Interviewer: An asparagine on a target loop, between a lysine and a hydrophobic patch, meets several binder side chains at once. The target is a GntR family transcriptional regulator from Pseudomonadota.

Target sequence: MSADLTLGQKKAVQAIVAYVRREGLMAGHHLPEWGLAKLIGTSRSPIRVALEHLTQLGVVRYDKHKGYSLVANATDIPIETLDEVAVADDAVYLRLADAYFGGEVAGSMKEADLIRLLNVTRPELRRALQRAETEGWTEKETGYGWEFTASVNSLEGYEDLYALRIAIEPAGILSPKFRPDLAELDELRKEQLSIVSGLHRTLTPIERFESNANFHATIAKWSGNKLAIQILRRLDKMRRVVEYQQSRRQLPRVELAQEHLAILDAIEGGDFISAASLLRNHLDNSRRKKAVPSAFRTEQKANESTAEPTETVG

Starting minibinder: MRRRMSKEEFDRLLDELGRQLDSRFLRRFFRFFRSFFRSYPGDIDEEFIENFLELFRWFRDAYRRLRR

This is the structural model for those sequences.
Amino acid sequence: MSADLTLGQKKAVQAIVAYVRREGLMAGHHLPEWGLAKLIGTSRSPIRVALEHLTQLGVVRYDKHKGYSLVANATDIPIETLDEVAVADDAVYLRLADAYFGGEVAGSMKEADLIRLLNVTRPELRRALQRAETEGWTEKETGYGWEFTASVNSLEGYEDLYALRIAIEPAGILSPKFRPDLAELDELRKEQLSIVSGLHRTLTPIERFESNANFHATIAKWSGNKLAIQILRRLDKMRRVVEYQQSRRQLPRVELAQEHLAILDAIEGGDFISAASLLRNHLDNSRRKKAVPSAFRTEQKANESTAEPTETVG
Amino acid sequence: MRRRMSKEEFDRLLDELGRQLDSRFLRRFFRFFRSFFRSYPGDIDEEFIENFLELFRWFRDAYRRLRR
Repeated sequence: MSADLTLGQKKAVQAIVAYVRREGLMAGHHLPEWGLAKLIGTSRSPIRVALEHLTQLGVVRYDKHKGYSLVANATDIPIETLDEVAVADDAVYLRLADAYFGGEVAGSMKEADLIRLLNVTRPELRRALQRAETEGWTEKETGYGWEFTASVNSLEGYEDLYALRIAIEPAGILSPKFRPDLAELDELRKEQLSIVSGLHRTLTPIERFESNANFHATIAKWSGNKLAIQILRRLDKMRRVVEYQQSRRQLPRVELAQEHLAILDAIEGGDFISAASLLRNHLDNSRRKKAVPSAFRTEQKANESTAEPTETVG
Repeated sequence: MRRRMSKEEFDRLLDELGRQLDSRFLRRFFRFFRSFFRSYPGDIDEEFIENFLELFRWFRDAYRRLRR
């Protein structure tokens, strides 16, 4: 039962599934414990437990003579299995996030009210609230109160997020200190080419988000501005839950990966003015596609009321 | 540039820099950075300040272009 896994074991399960899908591994591919532990950067104990769990899910099988191997092509792992692996890691956090985006959690809330609303224990709630605070959509108040901001669950807040990215990311390429790492650039290119070839259809929502976030964060790292990287990581955390919700409904377009490749071509060729312009256009295209009123419940209410008079006398 | 800055000194820097921006852009910028800064675990040292001032300049210049 997946409820008995530790956080480290659950992360190992997710990392193994992400690896086999990213690499497009075929049925029968050997998955040795030692190799996976080295690849993922953890000890063998959580990897062993993760492989046993994946065997229970039917993703891998154990053979006495060959060890663990993949049951079906990684591209054929059912979406239900992928969702189960991704969701099981933080169910209370996702319930809090759903309530936040649904408008049931807003403004100043007491922990007791949140416990009742979400039907969770106080320790579970406090872990979820600490994560939400780190990600910037709640702040601790005095006593047992928490303030929930509107900046992430509204169209205006999501557009502010893109305004920050558009201000920071292209300018990083134009910085006098901008120094691309060609080995990292080659790795980014390989990933985008695999998406263009259709492998994005095998990625989980988490993998799709992390791939996009890594692309932008790596370019920002080349700017030499360490604060820019930290800010983008914070923005990634804030948009993660929003974009996870959106990604469950639709696959990202191949055109986004083609835009990424054009940016990388310009960077590799030393045409930083073109690279910055292409990145700015890419971010604006993404904003127009993702920052739409229909994606936000609060904005749906605002749109329904736009027919009212502009001013009311008191 | 100082080796370290208190959080109060950094807030004053934000106010001074904010006078260079229009009020809507200022509200977005300050709201995000004050939230980020409040949860930032590290010290406000010289490297932080140098990187922040560079980012502020990027944000100011990009926003002026976007408003055109």

Designer: That is N225. Residues numbered up to 68 here are the binder's, and higher ones are the target's. All structures and binding effects are computed and would need confirming by experiment.

Interviewer: On binder helix 2, R28 forms a salt bridge with D160, and F36 lies against L227, Q230, I231 and R234. On helix 3, F52 grazes L227. Is R28N+F36W+F52L predicted to bind more strongly?

Designer: No, it appears comparable, so the start remains the current lead. N28 hydrogen-bonds to D160 and L52 meets L227, while W36 loses I231. Gains and losses may cancel.

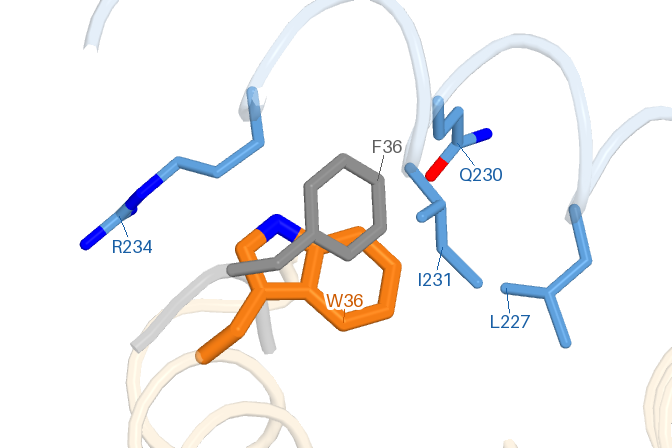
F36W, with the old side chain gray, the new one orange, and target residues L227, Q230, I231 and R234 blue. Here and below, any dashes link polar atoms that lie close in one sampled model; a bond that most other predictions lack is treated as absent in the text.

Interviewer: Loop residue Y40 skims Q230. L55 contacts I168, N225, L227 and A228, and W58 covers I168, A171, G172 and N225. Does Y40S+L55V+W58G tighten or loosen the modelled complex?

Designer: It loosens it greatly. S40 has no lasting contact, V55 keeps only I168 and A228, and G58 hardly reaches the target. Lost hydrophobic bulk is the likely cause.

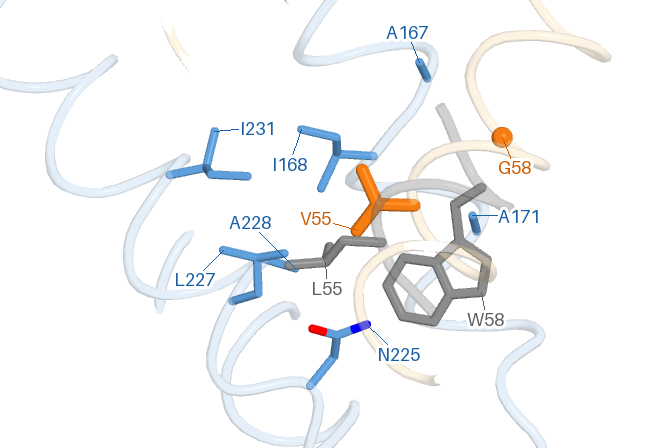
L55V+W58G near target residues I168, A171, N225 and A228.

Interviewer: F32 sits among L164, I231, R234, L235 and M238. N51 touches L227 and makes a backbone hydrogen bond with N225, while L66 has no steady partner. Is F32V+N51L+L66R worth it?

Designer: Probably not; binding is predicted to fall sharply. No reliable placement emerges, so contacts cannot explain the loss, though valine may underfill F32's hydrophobic site.

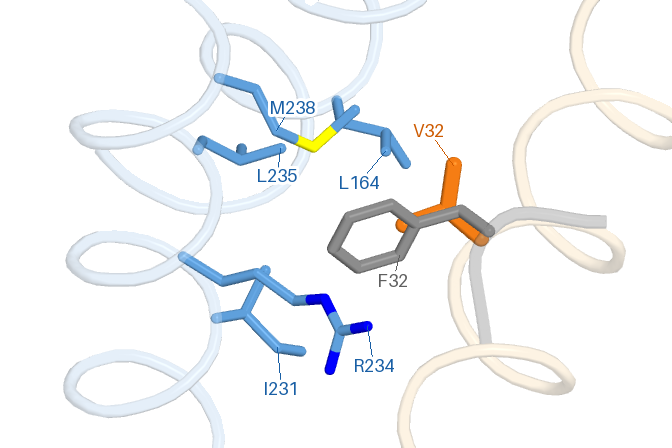
F32V among target residues L164, I231, R234, L235 and M238.

Interviewer: E54 hydrogen-bonds to S175 and N225 and forms a salt bridge with K177. How is binding affected by E54W?

Designer: Very negatively, in the prediction. The binder's position becomes uncertain, perhaps because an indole is too bulky for this polar spot.

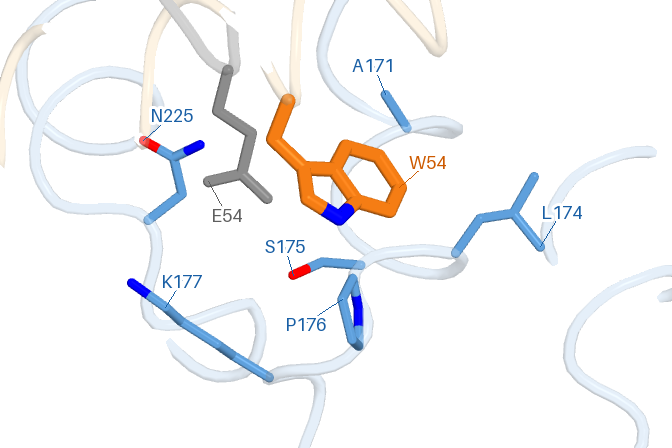
E54W near target residues S175, P176, K177 and N225.

Interviewer: Evaluate E54Q at that same polar site: better binder, worse or equivalent?

Designer: Equivalent, as modelled. Q54 keeps both hydrogen bonds without the salt bridge, suggesting the charge is dispensable.

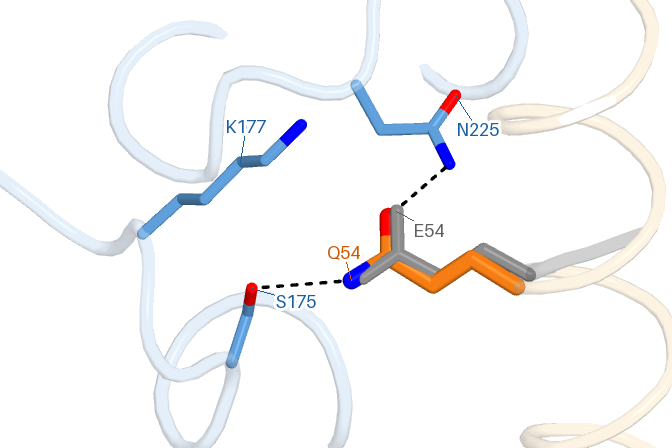
E54Q beside target residues S175, K177 and N225.

Interviewer: Is E54D, which shortens the acid reaching those residues, predicted to bind more strongly?

Designer: No, it appears comparable. D54 only brushes K177 and N225, so even the hydrogen bonds seem optional.

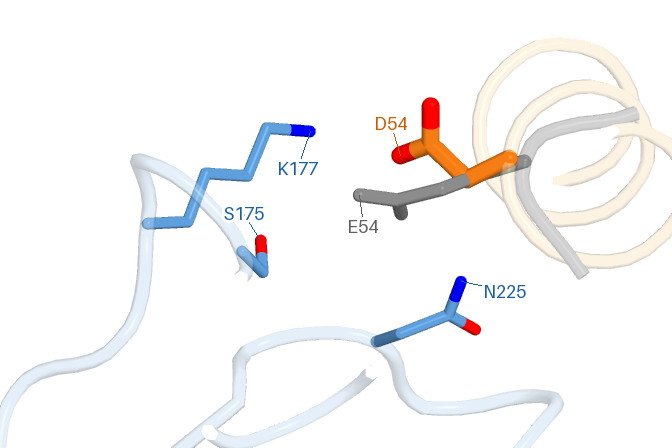
E54D beside target residues S175, K177 and N225.

Interviewer: R24 has no steady contact, F36 lies on the patch around I231, and A62 touches A167. Does R24K+F36W+A62Y tighten or loosen the modelled complex?

Designer: It tightens it, and this variant becomes the current lead. K24 stays unengaged, W36 contacts L227, Q230 and R234, and Y62 adds I166. The tyrosine's extra coverage may help, but no variant isolates it.

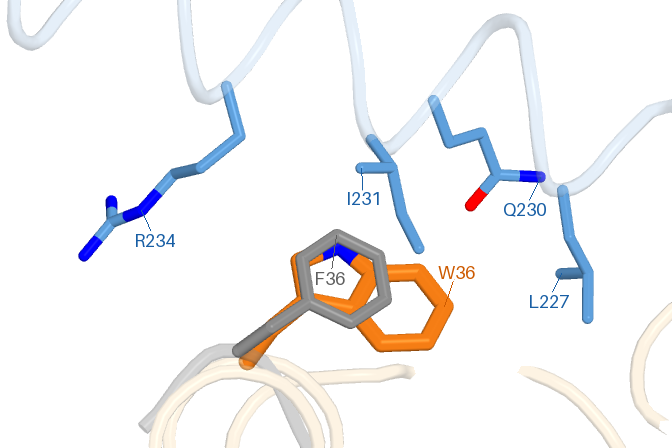
F36W against target residues L227, Q230, I231 and R234.

Interviewer: In this lead, E54 still engages S175, K177 and N225. Is E54D worth it here?

Designer: Not for binding; no change is expected. D54 merely grazes N225, again suggesting these polar links add little. E54 stays.

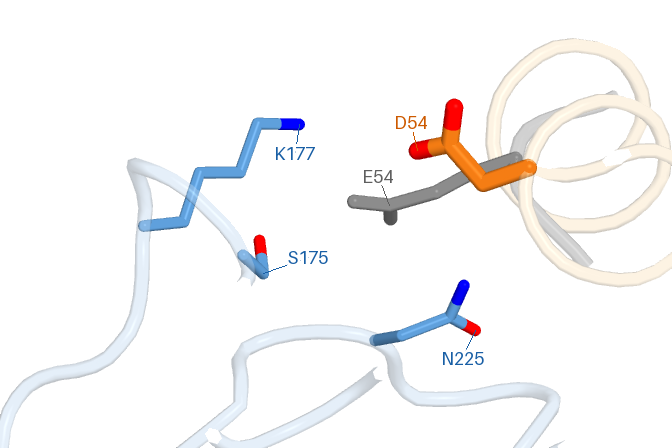
E54D with target residues S175, K177 and N225.

Interviewer: F32 occupies its hydrophobic site, F48 touches L227, and L55 meets I168, L227 and A228. How is binding affected by F32H+F48L+L55F?

Designer: Predicted binding drops steeply, with no dependable arrangement to inspect. Polarity at 32 or crowding at 55 could be responsible.

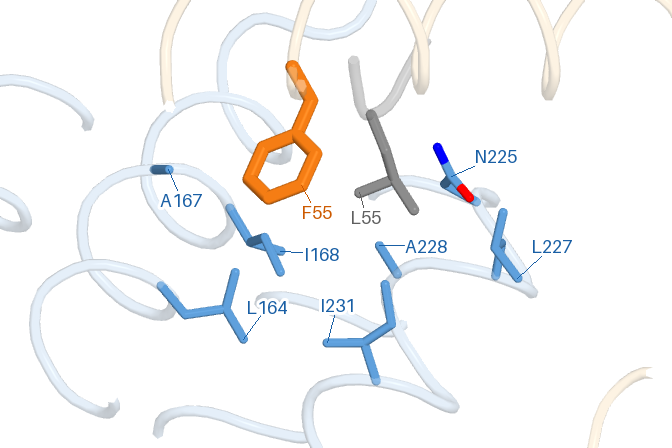
L55F among target residues I168, N225, L227 and A228.

Interviewer: N51 rests against N225 and L227, and F59 against L164, A167 and I168. Evaluate N51D+F59V: better, worse or equivalent?

Designer: A better binder, by prediction, and now the current lead. D51 adds a salt bridge to K177 and a hydrogen bond to K226's backbone. V59 keeps L164 and I168, while F25, F33 and Y62 gain contacts. Charge pairing and repacking may both contribute.

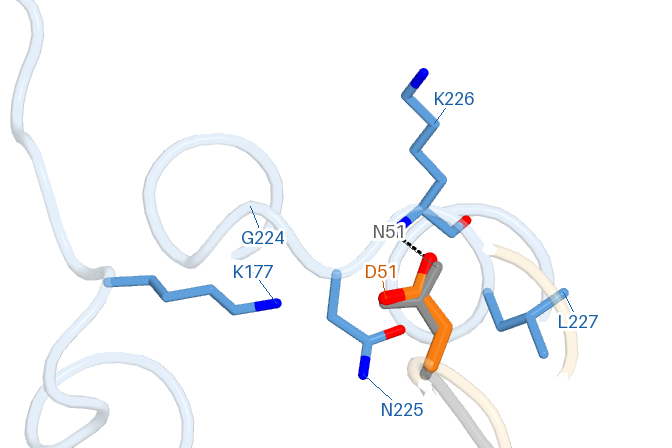
N51D near target residues K177, N225, K226 and L227.

Interviewer: F33 now lies against L227 and I231, and E54 retains its polar partners. Is F33R+E54D predicted to bind more strongly?

Designer: No, it appears far weaker. Both new side chains make only glancing contact. Since E54D alone is tolerated in earlier leads, the likelier cause is arginine's charge facing a hydrophobic surface.

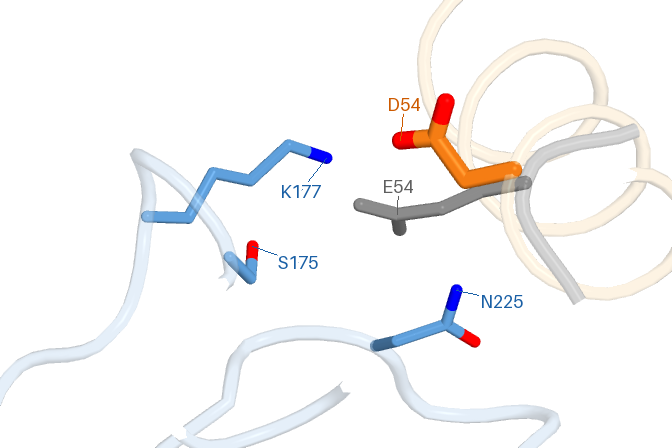
E54D near target residues S175, K177 and N225.

Interviewer: R28 pairs with E156 and D160, and Y62 covers A163, I166 and A167. Does R28D+Y62E tighten or loosen the complex?

Designer: Neither; modelled binding is about unchanged, and the lead stands. D28 sits near the like-charged D160, while E62 keeps A167 and forms a salt bridge with R280, possibly compensating.

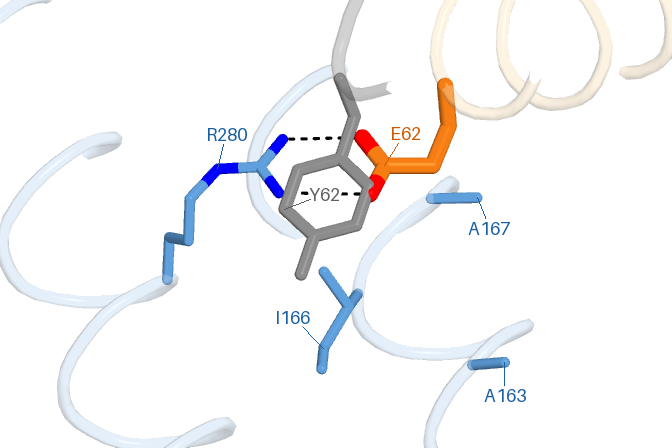
Y62E with target residues A163, I166, A167 and R280.

Interviewer: D51 engages K177, N225, K226 and L227, while R65 sits near the positive R280. Is D51H+R65Y worth it?

Designer: No gain or loss is expected, so neither is kept. H51 gives up the salt bridge but hydrogen-bonds to the backbones of G224 and K226, and Y65 skims R280. It looks like an even trade.

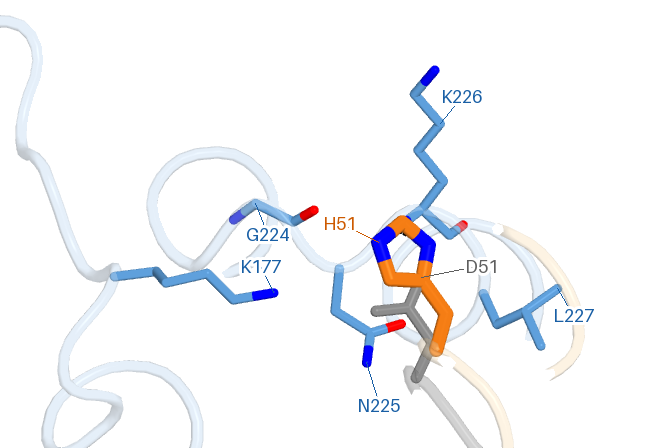
D51H near target residues K177, G224, N225 and K226.

Interviewer: F29, on helix 2, leans on L164. How is binding affected by F29H?

Designer: Positively, in the model, making this the current lead. H29 meets A163 and the binder shifts. F25 moves from L164 to I166 and A167, F32 gains D160, and R28 loses it. The benefit may come from this reseating more than from histidine's own contact.

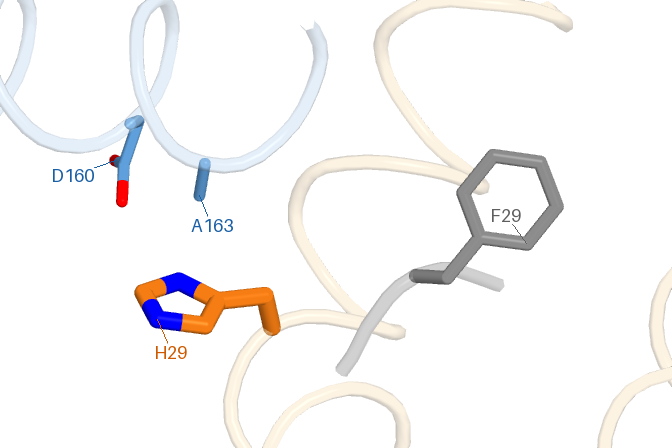
F29H near target residues D160 and A163, with the old binder overlaid on the new pose.

Interviewer: R28 now lacks a steady partner. Evaluate R28F: better, worse or equivalent?

Designer: A much worse binder, as computed. F28 presses against D160 and the binder shifts again, with F25 losing I166 and A167 and F32 losing D160. Earlier variants tolerate asparagine or aspartate here, so the large ring may be disturbing the new seating.

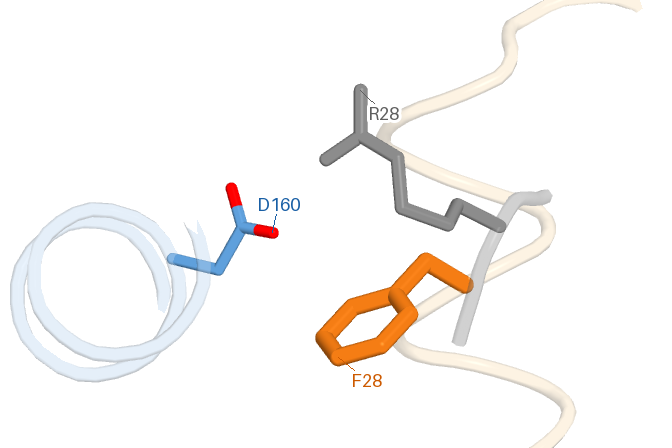
R28F beside target residue D160, with the old binder overlaid on the new pose.

Interviewer: F32 contacts D160 and L161, S39 hydrogen-bonds to R234, and Y40 touches L227 and R234 while hydrogen-bonding to Q230. Is F32M+S39R+Y40F predicted to bind more strongly?

Designer: No, it appears much weaker. The binder moves, M32 meets D160 and L164, R39 approaches the positive R234, and F40 scarcely reaches Q230. Repulsion and lost hydrogen bonds are plausible causes, though the substitutions are not separated.

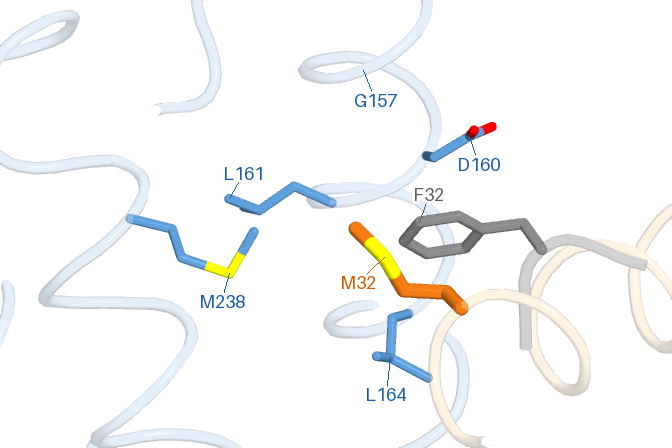
F32M near target residues D160, L161, L164 and M238.

Interviewer: Which design is best overall?

Designer: The one carrying R24K+F29H+F36W+N51D+F59V+A62Y. It is predicted to bind far better than the start, with a confidently modelled interface.

Final sequence: MRRRMSKEEFDRLLDELGRQLDSKFLRRHFRFFRSWFRSYPGDIDEEFIEDFLELFRWVRDYYRRLRR

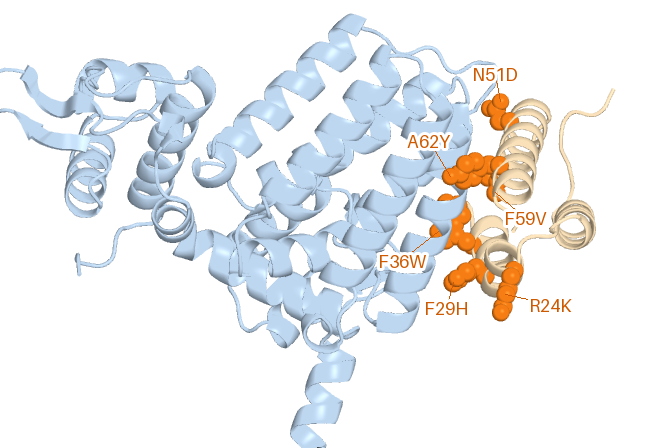
The final complex, with the target pale blue, the binder pale orange, and side chains that differ from the start as orange spheres.

Interviewer: What does this target want from a binder?

Designer: The predictions favor broad hydrophobic coverage with polar edges. On helix 2, F25, H29 and F33 gather around A163, F32 meets D160 and L161, and W36 covers L164, I231, R234 and L235. On helix 3, L55 and V59 supply aliphatic contact with I168, W58 spans G172 to N225, and Y62 reaches P170, A171 and R280.

At the edges, they favor hydrogen bonding from S39 and Y40, aspartate or histidine at 51 beside N225, and glutamate, glutamine or aspartate at 54. They disfavor phenylalanine at 28 and tryptophan at 54. Combined substitutions also argue, less directly, against arginine at 33 or 39, replacing F32, and shrinking L55 and W58.